# Side-chain changes in an antibody Fv designed against a YozE SAM-like protein

The target is a bacterial YozE SAM-like domain-containing protein.

Target sequence: MERDNLMHGARTALNTIPELREWAENYLKEKTRRENPAMSEEEFEQYWKYHKPEIIHSGAAEAVAAYRKRWQE

Starting Fv, with heavy (HC) and light (LC) chains each numbered sequentially: VH: EVQLVESGGGLVKPGGSLRLSCAASGFTFKYFSMHWVRQTPEKRLEWVATIISFSDKTYFPDSVKGRFTISRDNAKNSLYLQMNSLRAEDTAVYYCARPYKDSNGRYIYAMAVWGQGTTVTVSS VL: DIVMTQTPLSLSVTPGQPASISCKSSQRLVDSDGDTYLNWYLQKPGQSPQLLIYYVSKRFSGVPDRFSGSGSGTDFTLKISRVEAEDVGVYYCMQSTDSPRTFGGGTKVEIK

Computed backbone of the complex, before any changes:
């Protein structure tokens, strides 16, 4: 997947821009909640906390792209 | 008793493939995300794969991404690691690992249950 | 990737003496929820790793209180107040704050 370069750039941005990081975490958390509708709120919070490193790492490019799109509206 | 038992290690030539298995018992396997961690001959520990419970999404470090696949069969309480295009640096003891719950039932950011490991040697 | 650097690489300790192992991360290990996911493992000879300490300072079930962890930010320490024969092996720190989750290079503890 050619997106490896975009992913590295997105991860760097998330690691250096606190406002973008917070937005991206919330974006990916909301997406993850929607993907797991059967979990109770308590189960989901534990799931998110445990898997956040992988979800953020793998979803960085998507989150940054979503952030840019939101600011174009 | 919570147990993880790895199998399927062996000697394989560079460029070859190998499939590792991890048999789980003593807990409700399908509710847990699972990991593979390897230990090199130099005794360095490296995370190599995660499969998330329920969604079956998978994650890998760049060193093995595209070559390794992690999968699970919840009916058989089994975790798998398919390793393709093996290289000498993939030589290691491979462990499967499970997260921990504290006394209040909350998940802890630690791999607390480890199997005994299975040895993979990649050599000419 | 977060690099975890352990010092020393090895220790030779007289039984009953204290031991201290340092773990230094290349980035701060502070999650947005305020927790620091820094863990310590012991691998005894011929065994798989076992969890000793999680979240910097919390002892895992069954771990003797002679083991203690401390630190913050980038600097973390495991202390063994009185080393016993059963404490020999390789100690690893591990961070779970960012992916890839990464381990230190290990510190071998031996008895003199």
């Amino acid at each position: 997947m050619e997106r490896d370069n975009l992913m590295h750039g997105a991860r760097t941005a998330l690691n250096t821009i606190p406002e973008l990081r917070e937005w991206a975490e919330n974006y990916l958390k909301e997406k993850t909640r929607r993907e797991n509708p059967a979990m109770s709120e308590e189960e989901f919070e534990q799931y998110w906390k445990y898997h956040k490193p992988e979800i953020i790492h793998s979803g960085a490019a998507e989150a940054v792209a979503a952030y840019r799109k939101r600011w174009q509206e | 008793e919570v147990q993880l038992v790895e199998s399927g290690g062996g000697l394989v030539k560079p460029g070859g493939s190998l499939r590792l298995s991890c048999a789980a018992s003593g807990f409700t396997f399908k509710y847990f995300s699972m990991h593979w961690v390897r230990q090199t001959p130099e005794k360095r520990l490296e995370w190599v794969a995660t499969i998330i419970s329920f969604s079956d999404k998978t994650y890998f470090p760049d060193s093995v991404k595209g070559r390794f696949t992690i999968s699970r069969d919840n009916a058989k309480n089994s975790l798998y690691l398919q390793m393709n295009s093996l290289r000498a640096e993939d030589t290691a003891v491979y462990y499967c690992a499970r997260p921990y719950k504290d006394s209040n039932g909350r998940y802890i950011y630690a791999m607390a249950v480890w199997g005994q490991g299975t040895t993979v040697t990649v050599s000419s | 990737d977060i690099v975890m650097t352990q010092t020393p690489l090895s220790l030779s300790v007289t039984p009953g003496q204290p031991a201290s192992i340092s773990c230094k991360s290349s980035q701060r290990l502070v999650d947005s929820d305020g927790d620091t996911y820094l863990n310590w493992y012991l691998q005894k000879p011929g065994q798989s790793p076992q969890l000793l300490i999680y979240y910097v300072s919390k002892r895992f079930s069954g771990v003797p209180d002679r083991f203690s962890g401390s630190g913050s930010g980038t600097d973390f320490t495991l202390k063994i107040s009185r080393v016993e024969a059963e404490d020999v092996g390789v100690y690893y720190c591990m961070q779970s704050t960012d992916s890839p989750r990464t381990f230190g290079g290990g510190t071998k503890v031996e008895i003199k």

None of these binders has been made or assayed, so all structures and outcomes are computed predictions.

(1) HC Y59I/LC D33Q replaces a tyrosine lying against target E54 and S58 and an aspartate salt-bridged to target K49. Introduced into the starting design, the first incumbent, the pair produces a predicted loss in binding. The mutant cannot be placed reliably on the target. Losing the ring, the charge or both may be responsible.

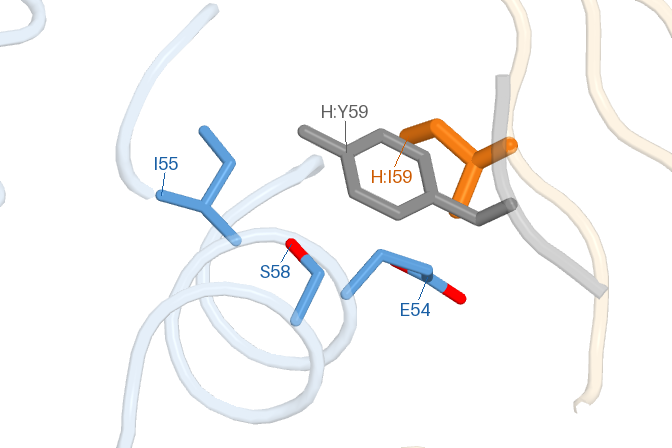
HC Y59I beside target E54, I55 and S58, with the old side chain gray, the new one orange and target residues blue. Each close-up shows one of several predicted models, with close polar atoms joined by dashes; a bond that most other predictions lack is treated as absent in the text.

(2) HC S55T/Y59E changes a serine that grazes target Y47, along with the same tyrosine. Following these changes, the binder is expected to bind less tightly. Its position is uncertain, but a glutamate near target E54 would plausibly exchange aromatic packing for charge repulsion.

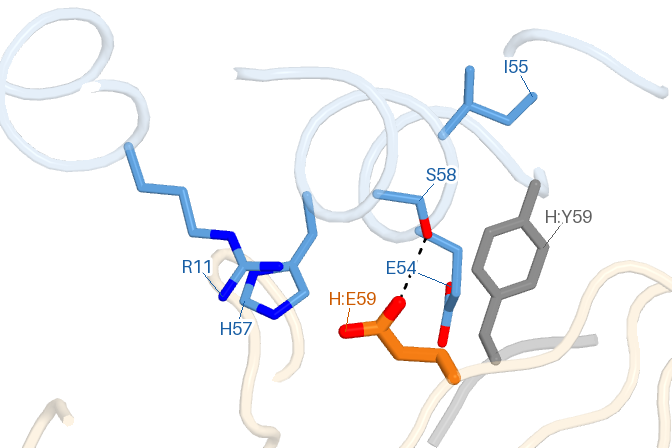
HC Y59E with target R11, E54, I55, H57 and S58.

(3) HC Y107L/LC S96R replaces a tyrosine resting on target Q46 and a serine at the edge of target P53. The predicted interface is better, and this mutant becomes the incumbent. HC L107 contacts target Y50 and makes a backbone hydrogen bond to Q46. LC R96 lies against target Y50 and P53 and hydrogen-bonds to the backbone of K49 and Y50, while HC Y109 loses its bonds there. Arginine's reach may suit these backbone carbonyls, although this mutant alone cannot apportion the gain.

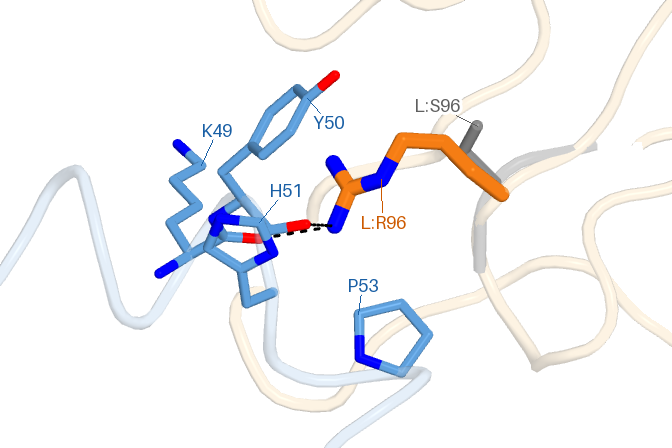
LC S96R with target K49, Y50, H51 and P53.

(4) HC S33H enlarges a CDR-H1 serine that hydrogen-bonds to target H51. It would seem to leave predicted affinity far lower, and the incumbent stays. No dependable binding geometry emerges. One possibility is that the ring lacks room near target Y50 and H51 in this incumbent.

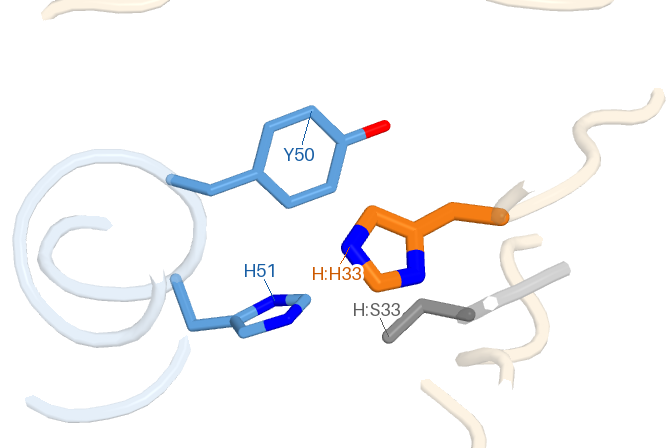
HC S33H with target Y50 and H51.

(5) HC L107Y restores tyrosine in place of the CDR-H3 leucine that contacts target Q46 and Y50. Introduced into the incumbent, it produces essentially no net change in predicted binding, so leucine stays. The tyrosine only brushes target Q46. Elsewhere, LC D33 gains a salt bridge to target K52 and LC Y37 loses its packing against target K49. The tie suggests that LC S96R supplies most of the gain in mutant 3.

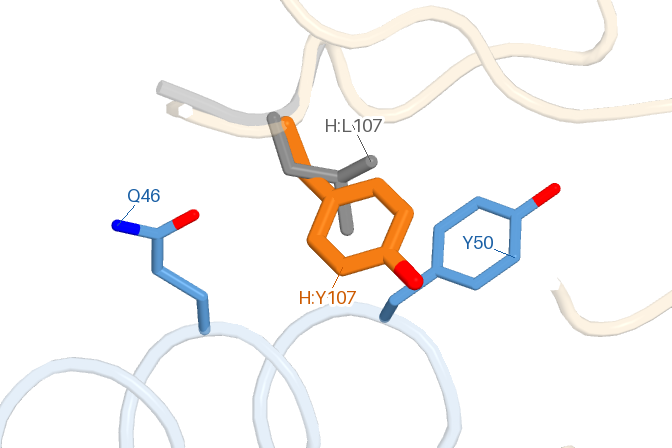
HC L107Y with target Q46 and Y50.

(6) HC S33H/LC R96S replaces the serine bonded to target H51 and the arginine bonded to the backbone of target K49 and Y50. Following these changes, the binder is predicted to bind more tightly, and both are carried forward. HC H33 keeps the hydrogen bond and adds packing against target Y50 and H51, while LC S96 scarcely reaches target P53. This design differs from mutant 4 only at LC 96, so the histidine's effect depends on that position. Histidine and arginine may compete for space around target Y50.

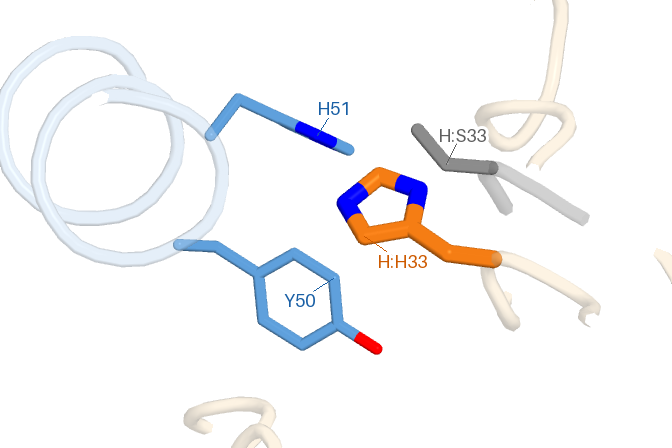
HC S33H shown beside target Y50 and H51.

(7) HC Y59W/LC S99M changes the tyrosine now against target H51 and E54, and a serine that contacts target P53, E54 and H57. The modelled interface is far worse than the incumbent's. Both new residues keep the same packing partners, but the serine's hydrogen bond to target E54 disappears. HC W47 also loses its packing against target E54, as does HC I52 against target Y47, suggesting that the added bulk disturbs the surrounding fit.

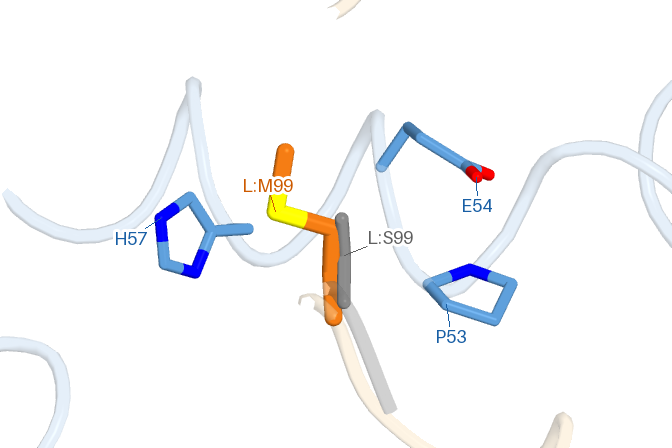
LC S99M with target P53, E54 and H57.

(8) LC D35I replaces a CDR-L1 aspartate salt-bridged to target K49. It would seem to leave computed affinity about where it was, and is not kept. Isoleucine makes only marginal contact with the lysine. The bridge apparently contributes little, as is common for charge pairs exposed to water.

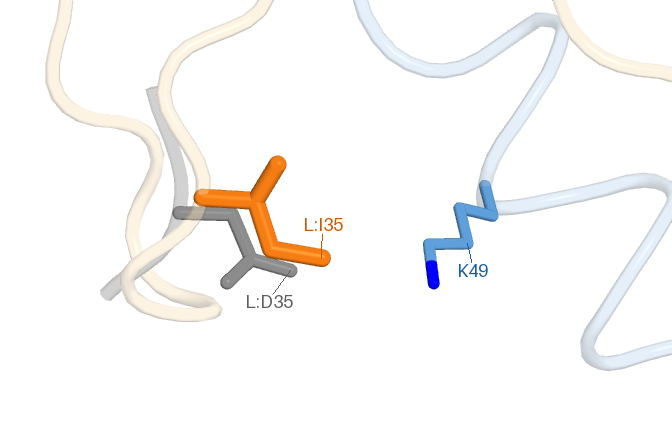
LC D35I with target K49.

(9) HC H33S/LC T97E removes the histidine against target Y50 and H51 and a threonine that skims target P53. Introduced into the incumbent, the pair produces a large predicted loss in binding, with no reliable placement on the target. With serine at both HC 33 and LC 96, the region around target Y50 may be underfilled, and the new charge may add a penalty.

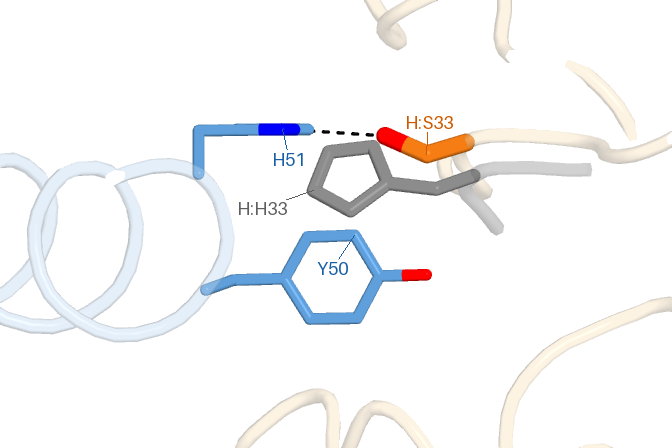
HC H33S with target Y50 and H51.

(10) HC H33S/LC T97D replaces the same two residues, using a shorter acid near target P53. Following these changes, the binder is expected to bind far less tightly. HC S33 still contacts target Y50 and hydrogen-bonds to H51, but lacks the histidine's packing against H51. LC D97 remains peripheral, and LC S32 loses its hydrogen bond to target E25. Reduced packing and added charge are again plausible causes that cannot be separated.

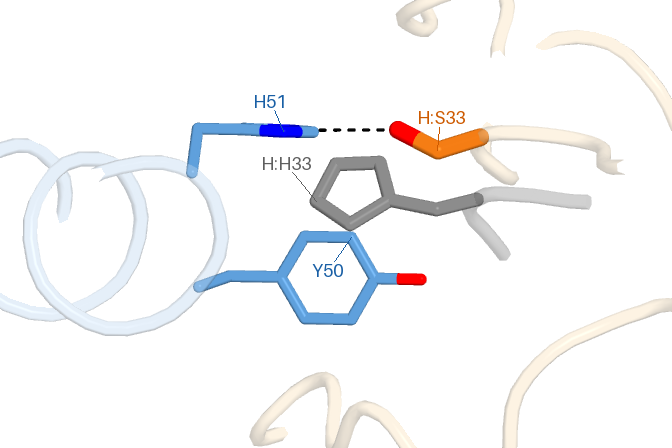
HC H33S shown beside target Y50 and H51.

(11) HC H35F/LC R101E changes a histidine hydrogen-bonded to target Y50, and an arginine that bonds to the target's Y50 backbone, contacts P53 and pairs with E54. The predicted interface is far worse than the incumbent's, and the binding mode is unresolved. Phenylalanine cannot supply the histidine's hydrogen bond, and glutamate would probably repel target E54.

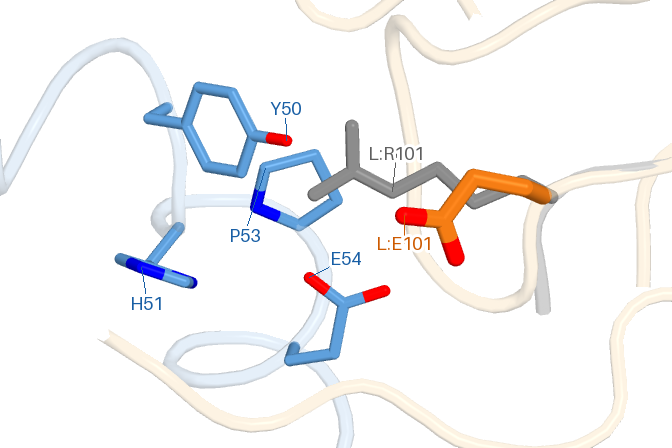
LC R101E, laid onto the earlier design's pose, with target Y50, H51, P53 and E54.

(12) HC Y109D/LC R101N replaces a CDR-H3 tyrosine against target Y50, together with the same arginine. The pair would seem to leave predicted affinity far lower. No trustworthy arrangement of the complex is found. Asparagine is neutral and probably too short to replace the arginine's bonds, while aspartate offers target Y50 little nonpolar surface. Mutants 11 and 12 both implicate LC R101 without isolating it.

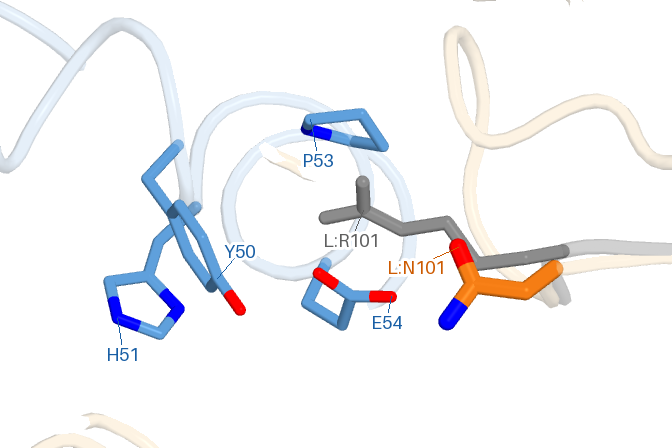
LC R101N, laid onto the earlier design's pose, with target Y50, H51, P53 and E54.

(13) LC Q27T/Y55Q changes residues in glancing contact with target N15 and K49, respectively. Introduced into the incumbent, the pair produces a loss in computed binding. Neither new residue touches the target consistently. Such faint contacts do not readily explain the loss.

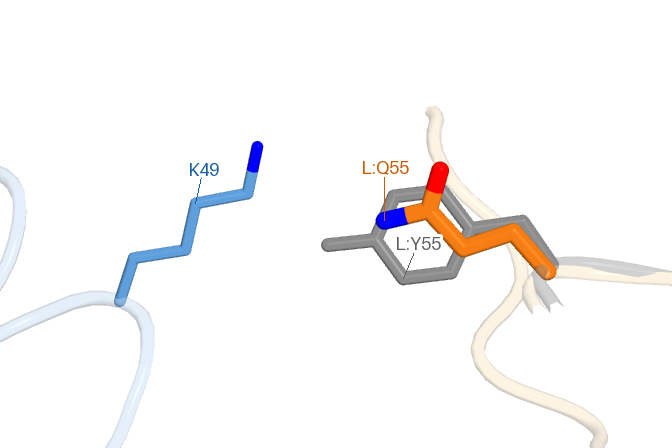
LC Y55Q with target K49.

(14) HC R106N/LC Y37F replaces an arginine resting on target Q46 and a tyrosine that packs against and hydrogen-bonds to target K49. Following these changes, the binder is predicted to bind less tightly. HC N106 keeps the contact with target Q46 and adds a hydrogen bond, whereas LC F37 retains only the packing. The lost hydroxyl may cost more than the new bond returns, though removing the arginine could also contribute.

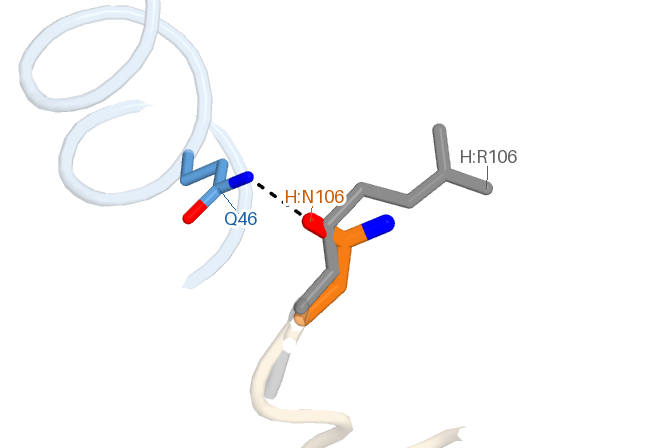
HC R106N with target Q46.

(15) HC I52A shortens a CDR-H2 isoleucine lying against target Y47 and H51. The predicted interface is far better, and this mutant becomes the incumbent. Alanine keeps both contacts. HC S55 now touches and hydrogen-bonds to target Y47, and HC Y59 reaches target I55. The branched isoleucine probably acts as a spacer, and trimming it lets the loop settle closer.

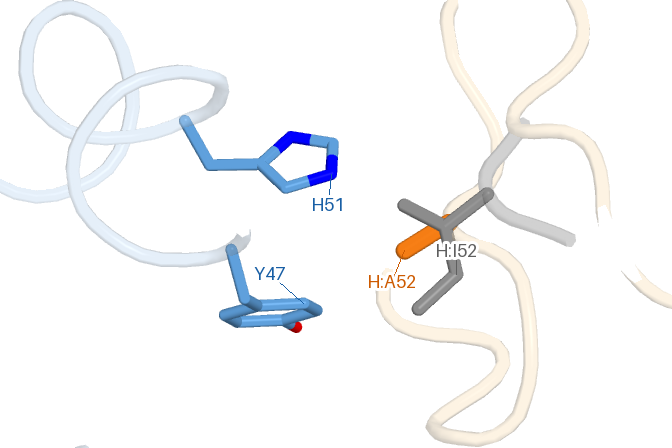
HC I52A with target Y47 and H51.

(16) HC R106Y replaces the CDR-H3 arginine against target Q46. It would seem to leave modelled affinity roughly unchanged, and arginine stays. Tyrosine keeps that contact and adds packing and a hydrogen bond with target E42. These additions may only repay the cost of displacing water at the interface rim.

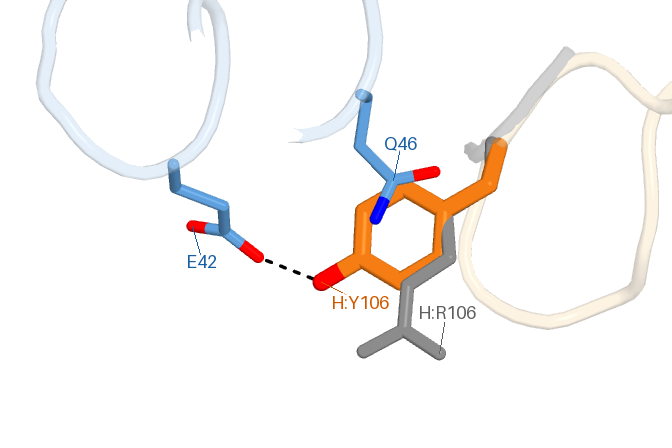
HC R106Y with target E42 and Q46.

The best design overall is mutant 15, which carries HC S33H/I52A/Y107L and the original LC. Its interface is modelled with confidence, and it is predicted to bind far better than the start.

Final sequence: VH: EVQLVESGGGLVKPGGSLRLSCAASGFTFKYFHMHWVRQTPEKRLEWVATIASFSDKTYFPDSVKGRFTISRDNAKNSLYLQMNSLRAEDTAVYYCARPYKDSNGRLIYAMAVWGQGTTVTVSS VL: DIVMTQTPLSLSVTPGQPASISCKSSQRLVDSDGDTYLNWYLQKPGQSPQLLIYYVSKRFSGVPDRFSGSGSGTDFTLKISRVEAEDVGVYYCMQSTDSPRTFGGGTKVEIK

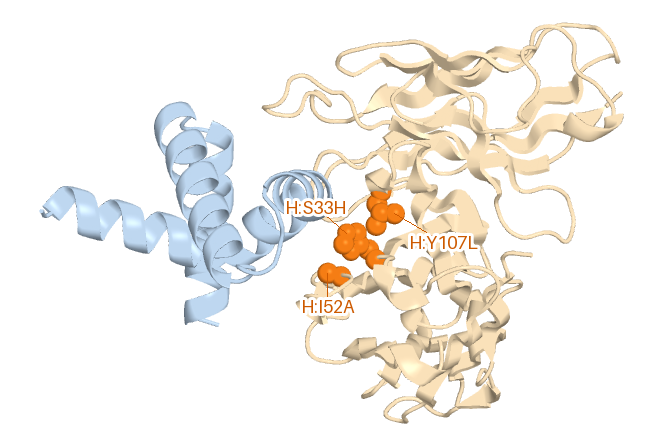
The final complex, with the target pale blue, the binder pale orange and side chains that differ from the start as orange spheres.

The predictions favor a binder that closely surrounds the target's helical residues Y47, Y50 and H51. Histidines at HC 33 and 35 provide rings and hydrogen bonds, while HC P99, L107 and Y109 add packing around target Y50. Fit appears to matter more than bulk. A small residue is preferred at HC 52, and either HC H33 or LC R96 is accommodated, with the histidine design ahead, but combining them is strongly disfavored.

Around target E54, the favored set is arginine at LC 101, serine at LC 99 and tyrosine at HC 59. The evidence for these, and for HC H35, comes from paired changes. With the same caveat, the predictions argue against acids at HC 59, HC 109, LC 97 and LC 101, against extra bulk near target E54, and against removing the LC Y37 hydroxyl. LC 35, HC 106 and HC 107 each tolerate the single change tried, so gaining or losing a contact there need not alter predicted binding.